# Seating a nanobody on a greasy, lysine-studded loop

The site on this target is a chemical mixture. Its loops expose aromatic and aliphatic side chains that would gain from being buried, but lysines sit among them, and the backbone between offers polar groups that need partners. A binder has to cover the grease without stranding the charge. The target is a DUF35 domain-containing protein from the TACK group of archaea, and the binder is a nanobody.

Target sequence: MEEYSDEEFIVSECIKCKIINWPALKFCKNCLNPNTLRKGNSIGRIIEFSKNEQGYFGIVEFEGQIRIICNLNQINNPKINQEVILKKIKKNNLNHSFQISS

Starting nanobody sequence: DVQLVESGGGSVQAGGSLRLSCAASGRTSGIKPVAWFRQAPGKEREFVVAINWNTGSTSYADSVKGRFTISVDNAKDTVYLQMNSLKPEDTAVYYCAAIAYDSSSRKYEEYWGLGTQVTVSS

The two are predicted to dock like this:
Amino acid sequence: MEEYSDEEFIVSECIKCKIINWPALKFCKNCLNPNTLRKGNSIGRIIEFSKNEQGYFGIVEFEGQIRIICNLNQINNPKINQEVILKKIKKNNLNHSFQISS
Amino acid sequence: DVQLVESGGGSVQAGGSLRLSCAASGRTSGIKPVAWFRQAPGKEREFVVAINWNTGSTSYADSVKGRFTISVDNAKDTVYLQMNSLKPEDTAVYYCAAIAYDSSSRKYEEYWGLGTQVTVSS
């Protein structure tokens, strides 16, 4: 039995401006109208990546707008534009860790 | 690092008026829009009105247009909500919310006050 997420991937979307935010915002910072909150699409695309002593990490783009620094340790030989899947978000008091698989 | 404190709530008869205040402190220079939300018992929190701190642009929910007016006093870092022609359905806890860029997290964050009760009796 596996734990799925310490936190769901919830995004906000402004229907008028089409702006999508993570973390979710209850109203649009651009046009001031309320946002719709919904689950974000867990499919992402590697924009860039690097390797340090702890392994691979990089920027993953979700929904064409949301760019998040993610843990890519479970990706064998990551490539730019590679499609990946958000597995889990772990949160502590200050930080979120996005865990990615292929 | 933005703290918001609402005040000015209370009880009034239908048709009456109240003025709510939302005092901001901390890193207020990073605040962009500020909004009022409200939550009646058993209902979800709903949007009332928002204002852009710098430009004064506003957006009102249809249910309060013409009755509620939002304004900002930049010198006091305070947002006001003037509520006129109050109805029993305006009864709720009113919350102030602000969006500000947090350089530590490098994200836009939402900050909320603890709320102030407004009760409108018929």
């Amino acid at each position: 039995m596996e734990e799925y997420s310490d936190e769901e991937f919830i995004v906000s979307e402004c229907i008028k401006c089409k702006i999508i935010n993570w973390p979710a915002l209850k109203f649009c910072k651009n046009c001031l109208n309320p946002n719709t909150l919904r689950k974000g699409n867990s499919i992402g695309r590697i924009i860039e990546f690097s390797k340090n002593e702890q392994g691979y990490f990089g920027i993953v783009e979700f929904e064409g707008q949301i760019r998040i620094i993610c843990n890519l340790n479970q990706i064998n030989n990551p490539k730019i534009n590679q499609e990946v899947i958000l597995k889990k978000i772990k949160k502590n008091n200050l930080n979120h860790s996005f865990q990615i698989s292929s | 690092d933005v703290q918001l404190v609402e005040s000015g709530g209370g009880s009034v008869q239908a048709g009456g008026s109240l003025r709510l205040s939302c005092a901001a402190s901390g890193r207020t220079s990073g605040i962009k829009p500020v909004a009022w939300f409200r939550q009646a018992p058993g209902k979800e929190r709903e949007f009332v009105v928002a204002i852009n701190w710098n430009t004064g642009s506003t957006s009102y929910a249809d249910s309060v247009k013409g009755r509620f007016t939002i304004s900002v006093d930049n010198a006091k870092d305070t947002v006001y909500l003037q509520m006129n022609s109050l109805k029993p359905e305006d009864t709720a806890v009113y919350y102030c919310a602000a969006i500000a860029y947090d350089s530590s997290s490098r994200k836009y964050e939402e900050y909320w006050g603890l709320g102030t009760q407004v009760t409108v009796s018929s």

Residues are numbered sequentially along each chain as shown, not by an antibody scheme. Structures and binding outcomes alike are computed: each call rests on how the interface looks in a predicted structure, and nothing was measured.

In the starting model, the target's F27 is the hub. The binder's P33 and A35 (CDR1), A50 (CDR2), I99 (CDR3) and framework F37 and F47 all pack against it. Around that hub, the binder's N52 and S59 meet the target's L32, K107 covers W22 and P23, Y108 lies on K29, and E110 pairs with K26. Each mutant below was built on the running best.

## Where CDR1 and CDR2 meet F27 and L32

The first mutant combined P33I with A97G. The binder's P33 packed on the target's F27, K29 and L32, while A97, in CDR3, only grazed F27. Applied to the running best, the pair was predicted to disfavor binding strongly, so the starting design stayed in place. The model gave no trustworthy position for either new residue. Glycine loosens a backbone and isoleucine is bulkier than proline, so either may have disturbed the fit around F27.

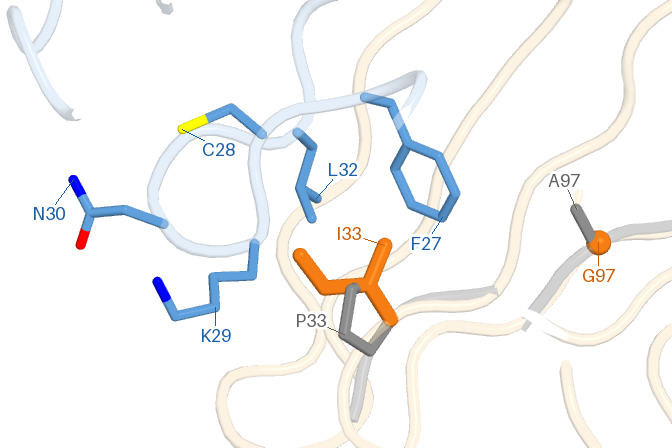
P33I and A97G, laid onto the earlier design's pose, with the new side chains in orange, the old in gray and the target's F27, C28, K29, N30 and L32 in blue. Dashes in these pictures mark polar contacts in a single prediction; only those that persist from model to model count as bonds in the text.

The next mutant paired N52Y with A97I. The binder's N52 packed on the target's L32, and A97 made its slight contact with F27. With these mutations, binding was predicted to weaken, and the running best was unchanged. Neither side chain could be placed reliably. Both mutations add stiff bulk, which may not fit here.

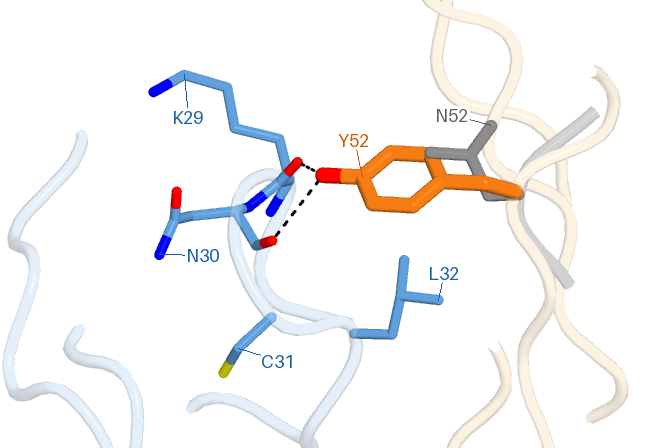
N52Y beside the target's K29, N30, C31 and L32.

N52H then came with S59I. The binder's S59 also packed on the target's L32, and its side chain hydrogen-bonded to N33. The predicted outcome was a loss of affinity, and the running best stood. With no dependable pose for H52 or I59, the contacts cannot say which mutation cost more, or why.

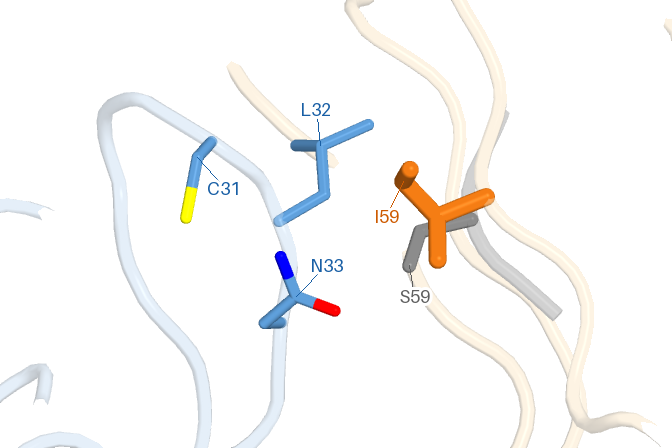
S59I beside the target's C31, L32 and N33.

## Along the lysine loop, K26 to N30

The following mutant carried N52R and Y108I. The binder's N52 still rested on the target's L32, and Y108 packed on K29. Applied to the running best, the two together were predicted to favor binding, and both were carried forward. R52 kept its packing on L32 and gained side-chain hydrogen bonds to the backbone of K29 and N30, whereas I108 made only light contact with P23, L25 and K29. Arginine's long, polar side chain plausibly suits this exposed backbone, though the benefit cannot be assigned to it alone.

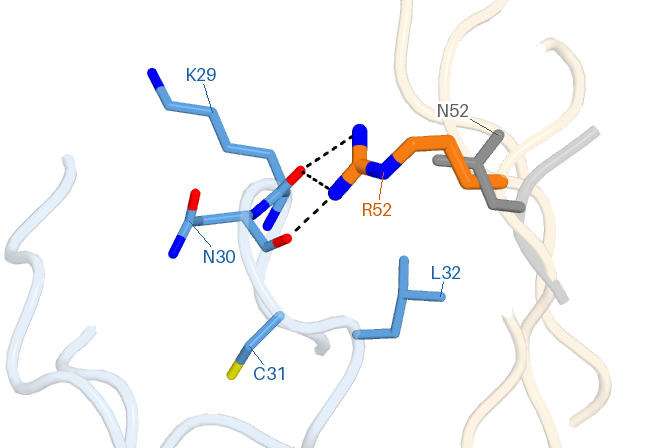
N52R beside the target's K29, N30, C31 and L32.

A35D, A97V and E110I were tried together. The binder's A35 packed on the target's F27, which A97 barely reached. E110 packed on L25, K26 and F27, and its side chain hydrogen-bonded to the backbone of K26. With all three mutations, binding was predicted to weaken sharply, and they were dropped. The new contacts could not be read with confidence. The charge changes look unfavorable on both counts: D35 would put an acid against an aromatic ring, and I110 would remove one from beside a lysine.

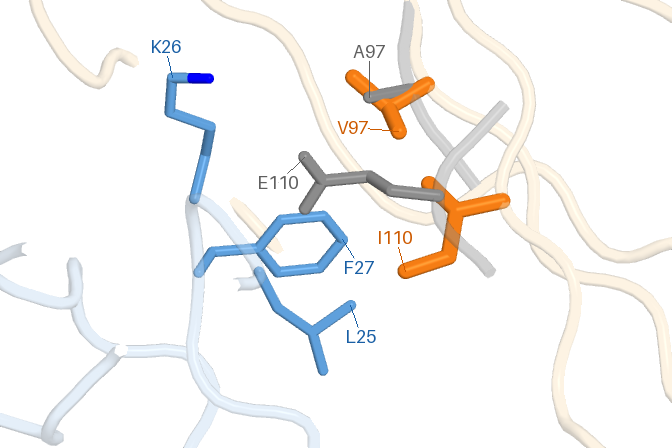
E110I and A97V, laid onto the earlier design's pose, beside the target's L25, K26 and F27.

S57Y and I99V came next. The binder's S57 lightly touched the target's L32, and I99 packed on L25, F27 and K29. The predicted outcome was a large loss of affinity, leaving the running best as it was. Neither replacement settled into a clear position. Y57 adds a large ring at the rim while V99 fills slightly less space at the center; either could contribute.

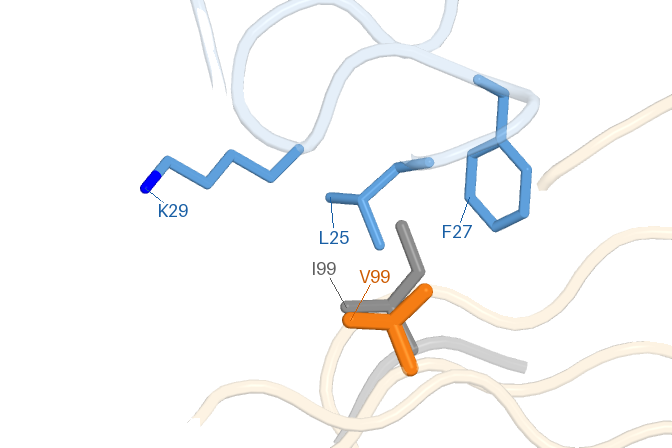
I99V beside the target's L25, F27 and K29.

T58W was then combined with I99S. The binder's T58 made a glancing contact with the target's L32, and I99 held its place over L25, F27 and K29. Applied to the running best, this pair was predicted to disfavor binding by a wide margin and was not kept. The modelled placement was again too uncertain to interpret. Serine is small and polar, a poor match for the greasy surface that isoleucine covered, but W58 may also have done harm.

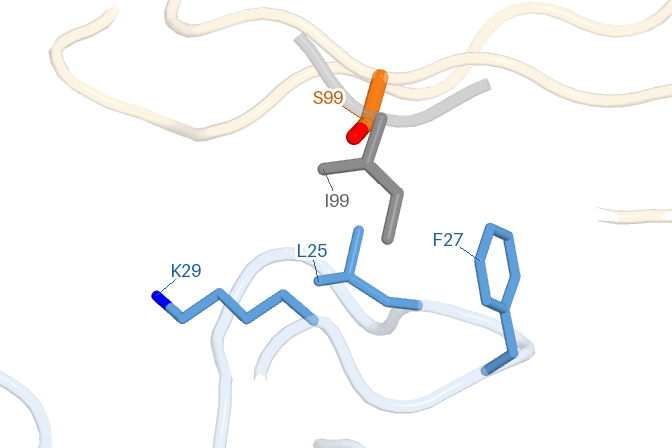
I99S, laid onto the earlier design's pose, beside the target's L25, F27 and K29.

## Beneath F27 and out toward L94

One mutant joined P33S, A50F and K107F. The binder's P33 and A50 both packed on the target's F27 and L32. K107 packed on W22 and P23, with a side-chain hydrogen bond to the backbone of L94. With these mutations, binding was predicted to weaken greatly, and the running best held. None of the three had a reliable pose. Phenylalanine is far larger than alanine, so crowding at position 50 is one plausible cause.

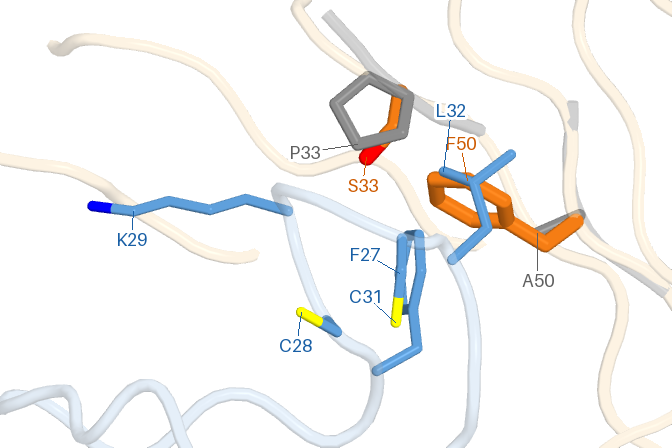
A50F and P33S, laid onto the earlier design's pose, beside the target's F27, C28, K29, C31 and L32.

A35G, A50L and S105M followed. The binder's A35 packed on the target's F27, A50 on F27 and L32, and S105 on L94. The predicted outcome was a large loss of affinity, and none of the three was retained. Their new contacts remained unresolved. Leucine also adds bulk at position 50, which again may be hard to accommodate.

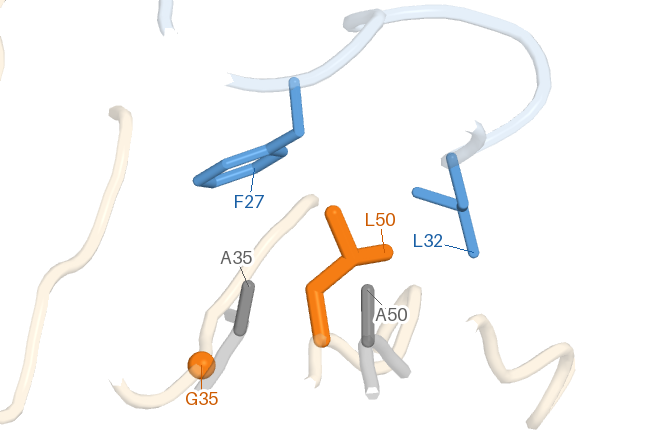
A50L and A35G beside the target's F27 and L32.

P33V, D102S and S105L were introduced together. The binder's P33 lay on the target's F27 and L32, S105 packed on L94, and D102 just brushed L94. Applied to the running best, the trio was predicted to disfavor binding heavily, and the design did not change. No side chain was placed with confidence. Valine, like isoleucine, is branched close to the backbone, a shape that may sit poorly at position 33.

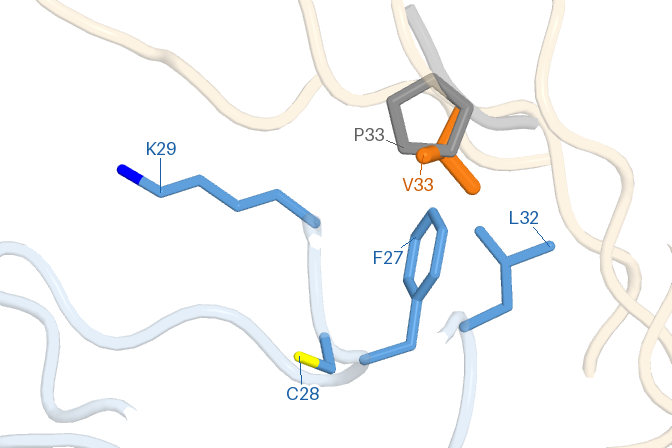
P33V, laid onto the earlier design's pose, beside the target's F27, C28, K29 and L32.

V34L, A50I and T58V made up another mutant. The binder's A50 packed on the target's F27 and L32; V34 touched F27 lightly, and T58 did the same with L32. With these mutations, binding was predicted to weaken markedly, and the running best remained. The model offered no firm contacts for the new residues. Isoleucine is another larger side chain at position 50, so crowding remains a reasonable inference.

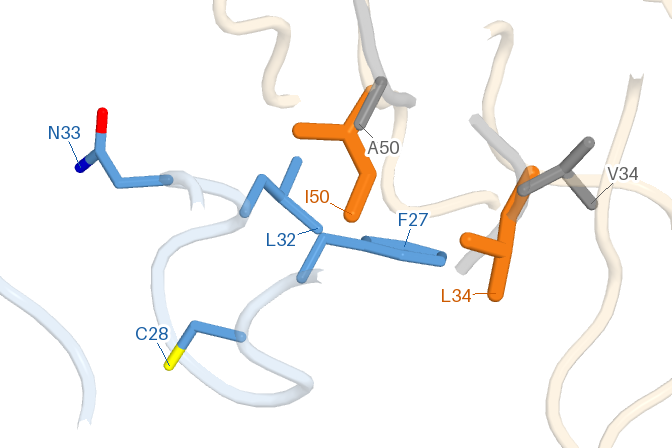
A50I and V34L, laid onto the earlier design's pose, beside the target's F27, C28, L32 and N33.

## From W22 and P23 back to the rim

S103R was paired with K107L. The binder's S103 had no lasting contact with the target, while K107 packed on W22 and P23 and hydrogen-bonded through its side chain to the backbone of L94. The predicted outcome was a gain of affinity, and both mutations were carried forward. L107 kept the packing on W22 and P23 but lost the hydrogen bond; R103 still touched nothing steadily. An uncharged, greasy side chain plausibly suits W22 and P23 better than lysine, although R103's share is unknown.

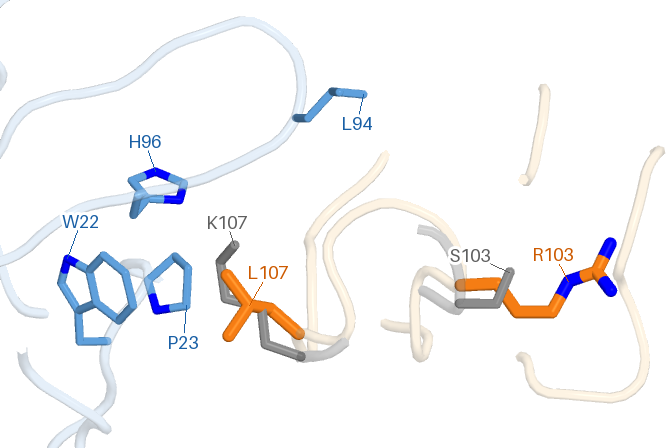
K107L and S103R beside the target's W22, P23, L94 and H96.

I51V and T58Q came next, both at binder positions that only skimmed the target's L32. Applied to the running best, they were predicted to be binding-neutral and were not adopted. V51 and Q58 made the same light contacts with L32, in keeping with two modest changes at the edge of the interface.

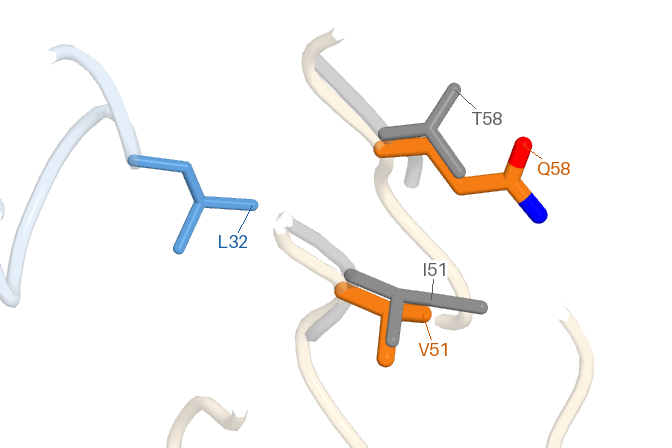
I51V and T58Q beside the target's L32.

P33A, S57T and S105T were tried as a set. The binder's P33 packed on the target's F27, K29 and L32, S57 lightly touched L32, and S105 now had no steady contact. With these mutations, binding was predicted to improve, and all three were carried forward. A33 packed on F27 alone, T57 still grazed L32, and T105 gained a light touch on L94. On balance, contacts were lost at position 33, so they do not explain the improvement.

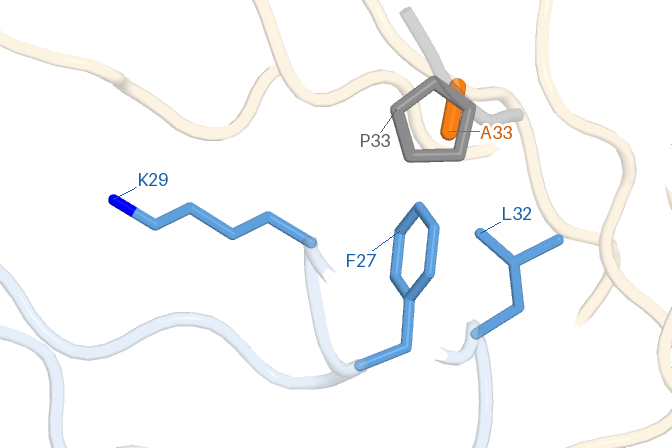
P33A beside the target's F27, K29 and L32.

## Around N33, with another look at the center

S59D was combined with L107I. The binder's S59 packed on the target's L32 and hydrogen-bonded to N33 through its side chain, and L107 covered W22 and P23. The predicted outcome was a large loss of affinity, so neither mutation was kept. D59 made only faint contacts with C31, L32, N33 and P34, while I107 still packed on W22 and P23. A charged group beside greasy L32 is a likely liability, but the effect of I107 was not isolated.

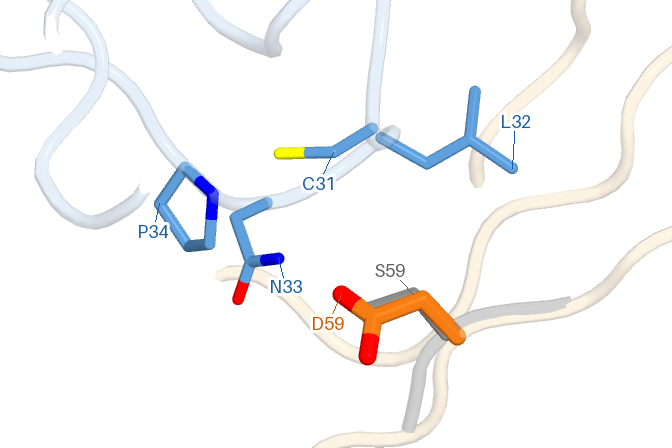
S59D beside the target's C31, L32, N33 and P34.

I51Y and I99Y were made together. The binder's I51 lightly touched the target's L32, and I99 packed on L25, F27 and K29. Applied to the running best, the double mutant was predicted to disfavor binding severely, and it was set aside. Neither tyrosine had a dependable pose. Two large rings replacing compact aliphatic side chains may simply be too much to fit.

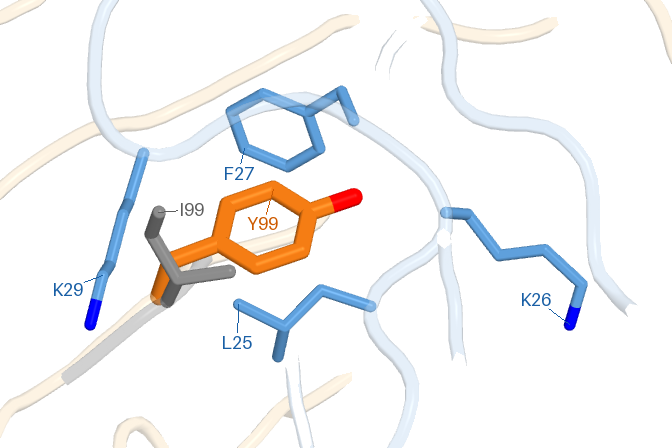
I99Y, laid onto the earlier design's pose, beside the target's L25, F27 and K29, with K26 also drawn.

S59L was joined by S104Y. The binder's S59 had its packing on the target's L32 and its hydrogen bond to N33, and S104 brushed L94. With these mutations, binding was predicted to hold steady, and the running best was retained. L59 packed on L32 and N33 without the hydrogen bond, Y104 made no steady contact, and the binder's F47 no longer packed on F27. Leucine's greasy contact may offset part of what was lost.

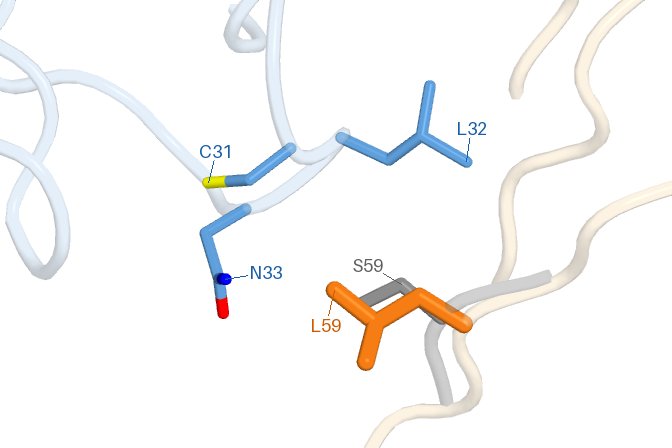
S59L beside the target's C31, L32 and N33.

The overall best was therefore the mutant that added P33A, S57T and S105T to N52R, Y108I, S103R and K107L. It was predicted to bind far better than the starting design, with moderate confidence in its modelled interface.

Final nanobody sequence: DVQLVESGGGSVQAGGSLRLSCAASGRTSGIKAVAWFRQAPGKEREFVVAIRWNTGTTSYADSVKGRFTISVDNAKDTVYLQMNSLKPEDTAVYYCAAIAYDRSTRLIEEYWGLGTQVTVSS

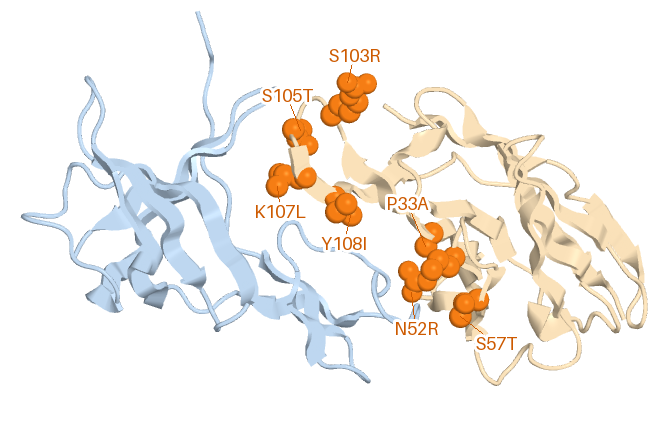
The whole final complex, with the target in pale blue, the binder in pale orange and the side chains that differ from the start as orange spheres.

## What this target wants from a binder

The predictions favor a compact, greasy center over the target's F27. Alanine is the safest choice at binder positions 35 and 50: aspartate or glycine at 35, and phenylalanine, leucine or isoleucine at 50, all appeared in mutants with large predicted losses. Isoleucine is favored at 99, since valine, serine and tyrosine fared equally badly there. Alanine at 33 belonged to an improved set, whereas isoleucine, valine and serine did not. All of these mutations had companions, so the blame is shared.

Around that center, the predictions favor polar groups matched to the loop. Arginine at 52 can reach the backbone of K29 and N30, while tyrosine and histidine came with losses. Glutamate at 110 suits K26 and is best kept. At 107, leucine over W22 and P23 is favored; isoleucine kept that packing yet appeared in a much weaker mutant, so contact alone is no guarantee.

At 59, serine serves both L32 and N33. Leucine was tolerated, but aspartate and isoleucine came with losses. Small changes at the rim, such as I51V with T58Q, cost little, whereas mutants with large rings at 51, 57 or 58 did poorly. What to avoid, then, is extra bulk near F27, an acid against F27 or L32, and the loss of the acid beside K26.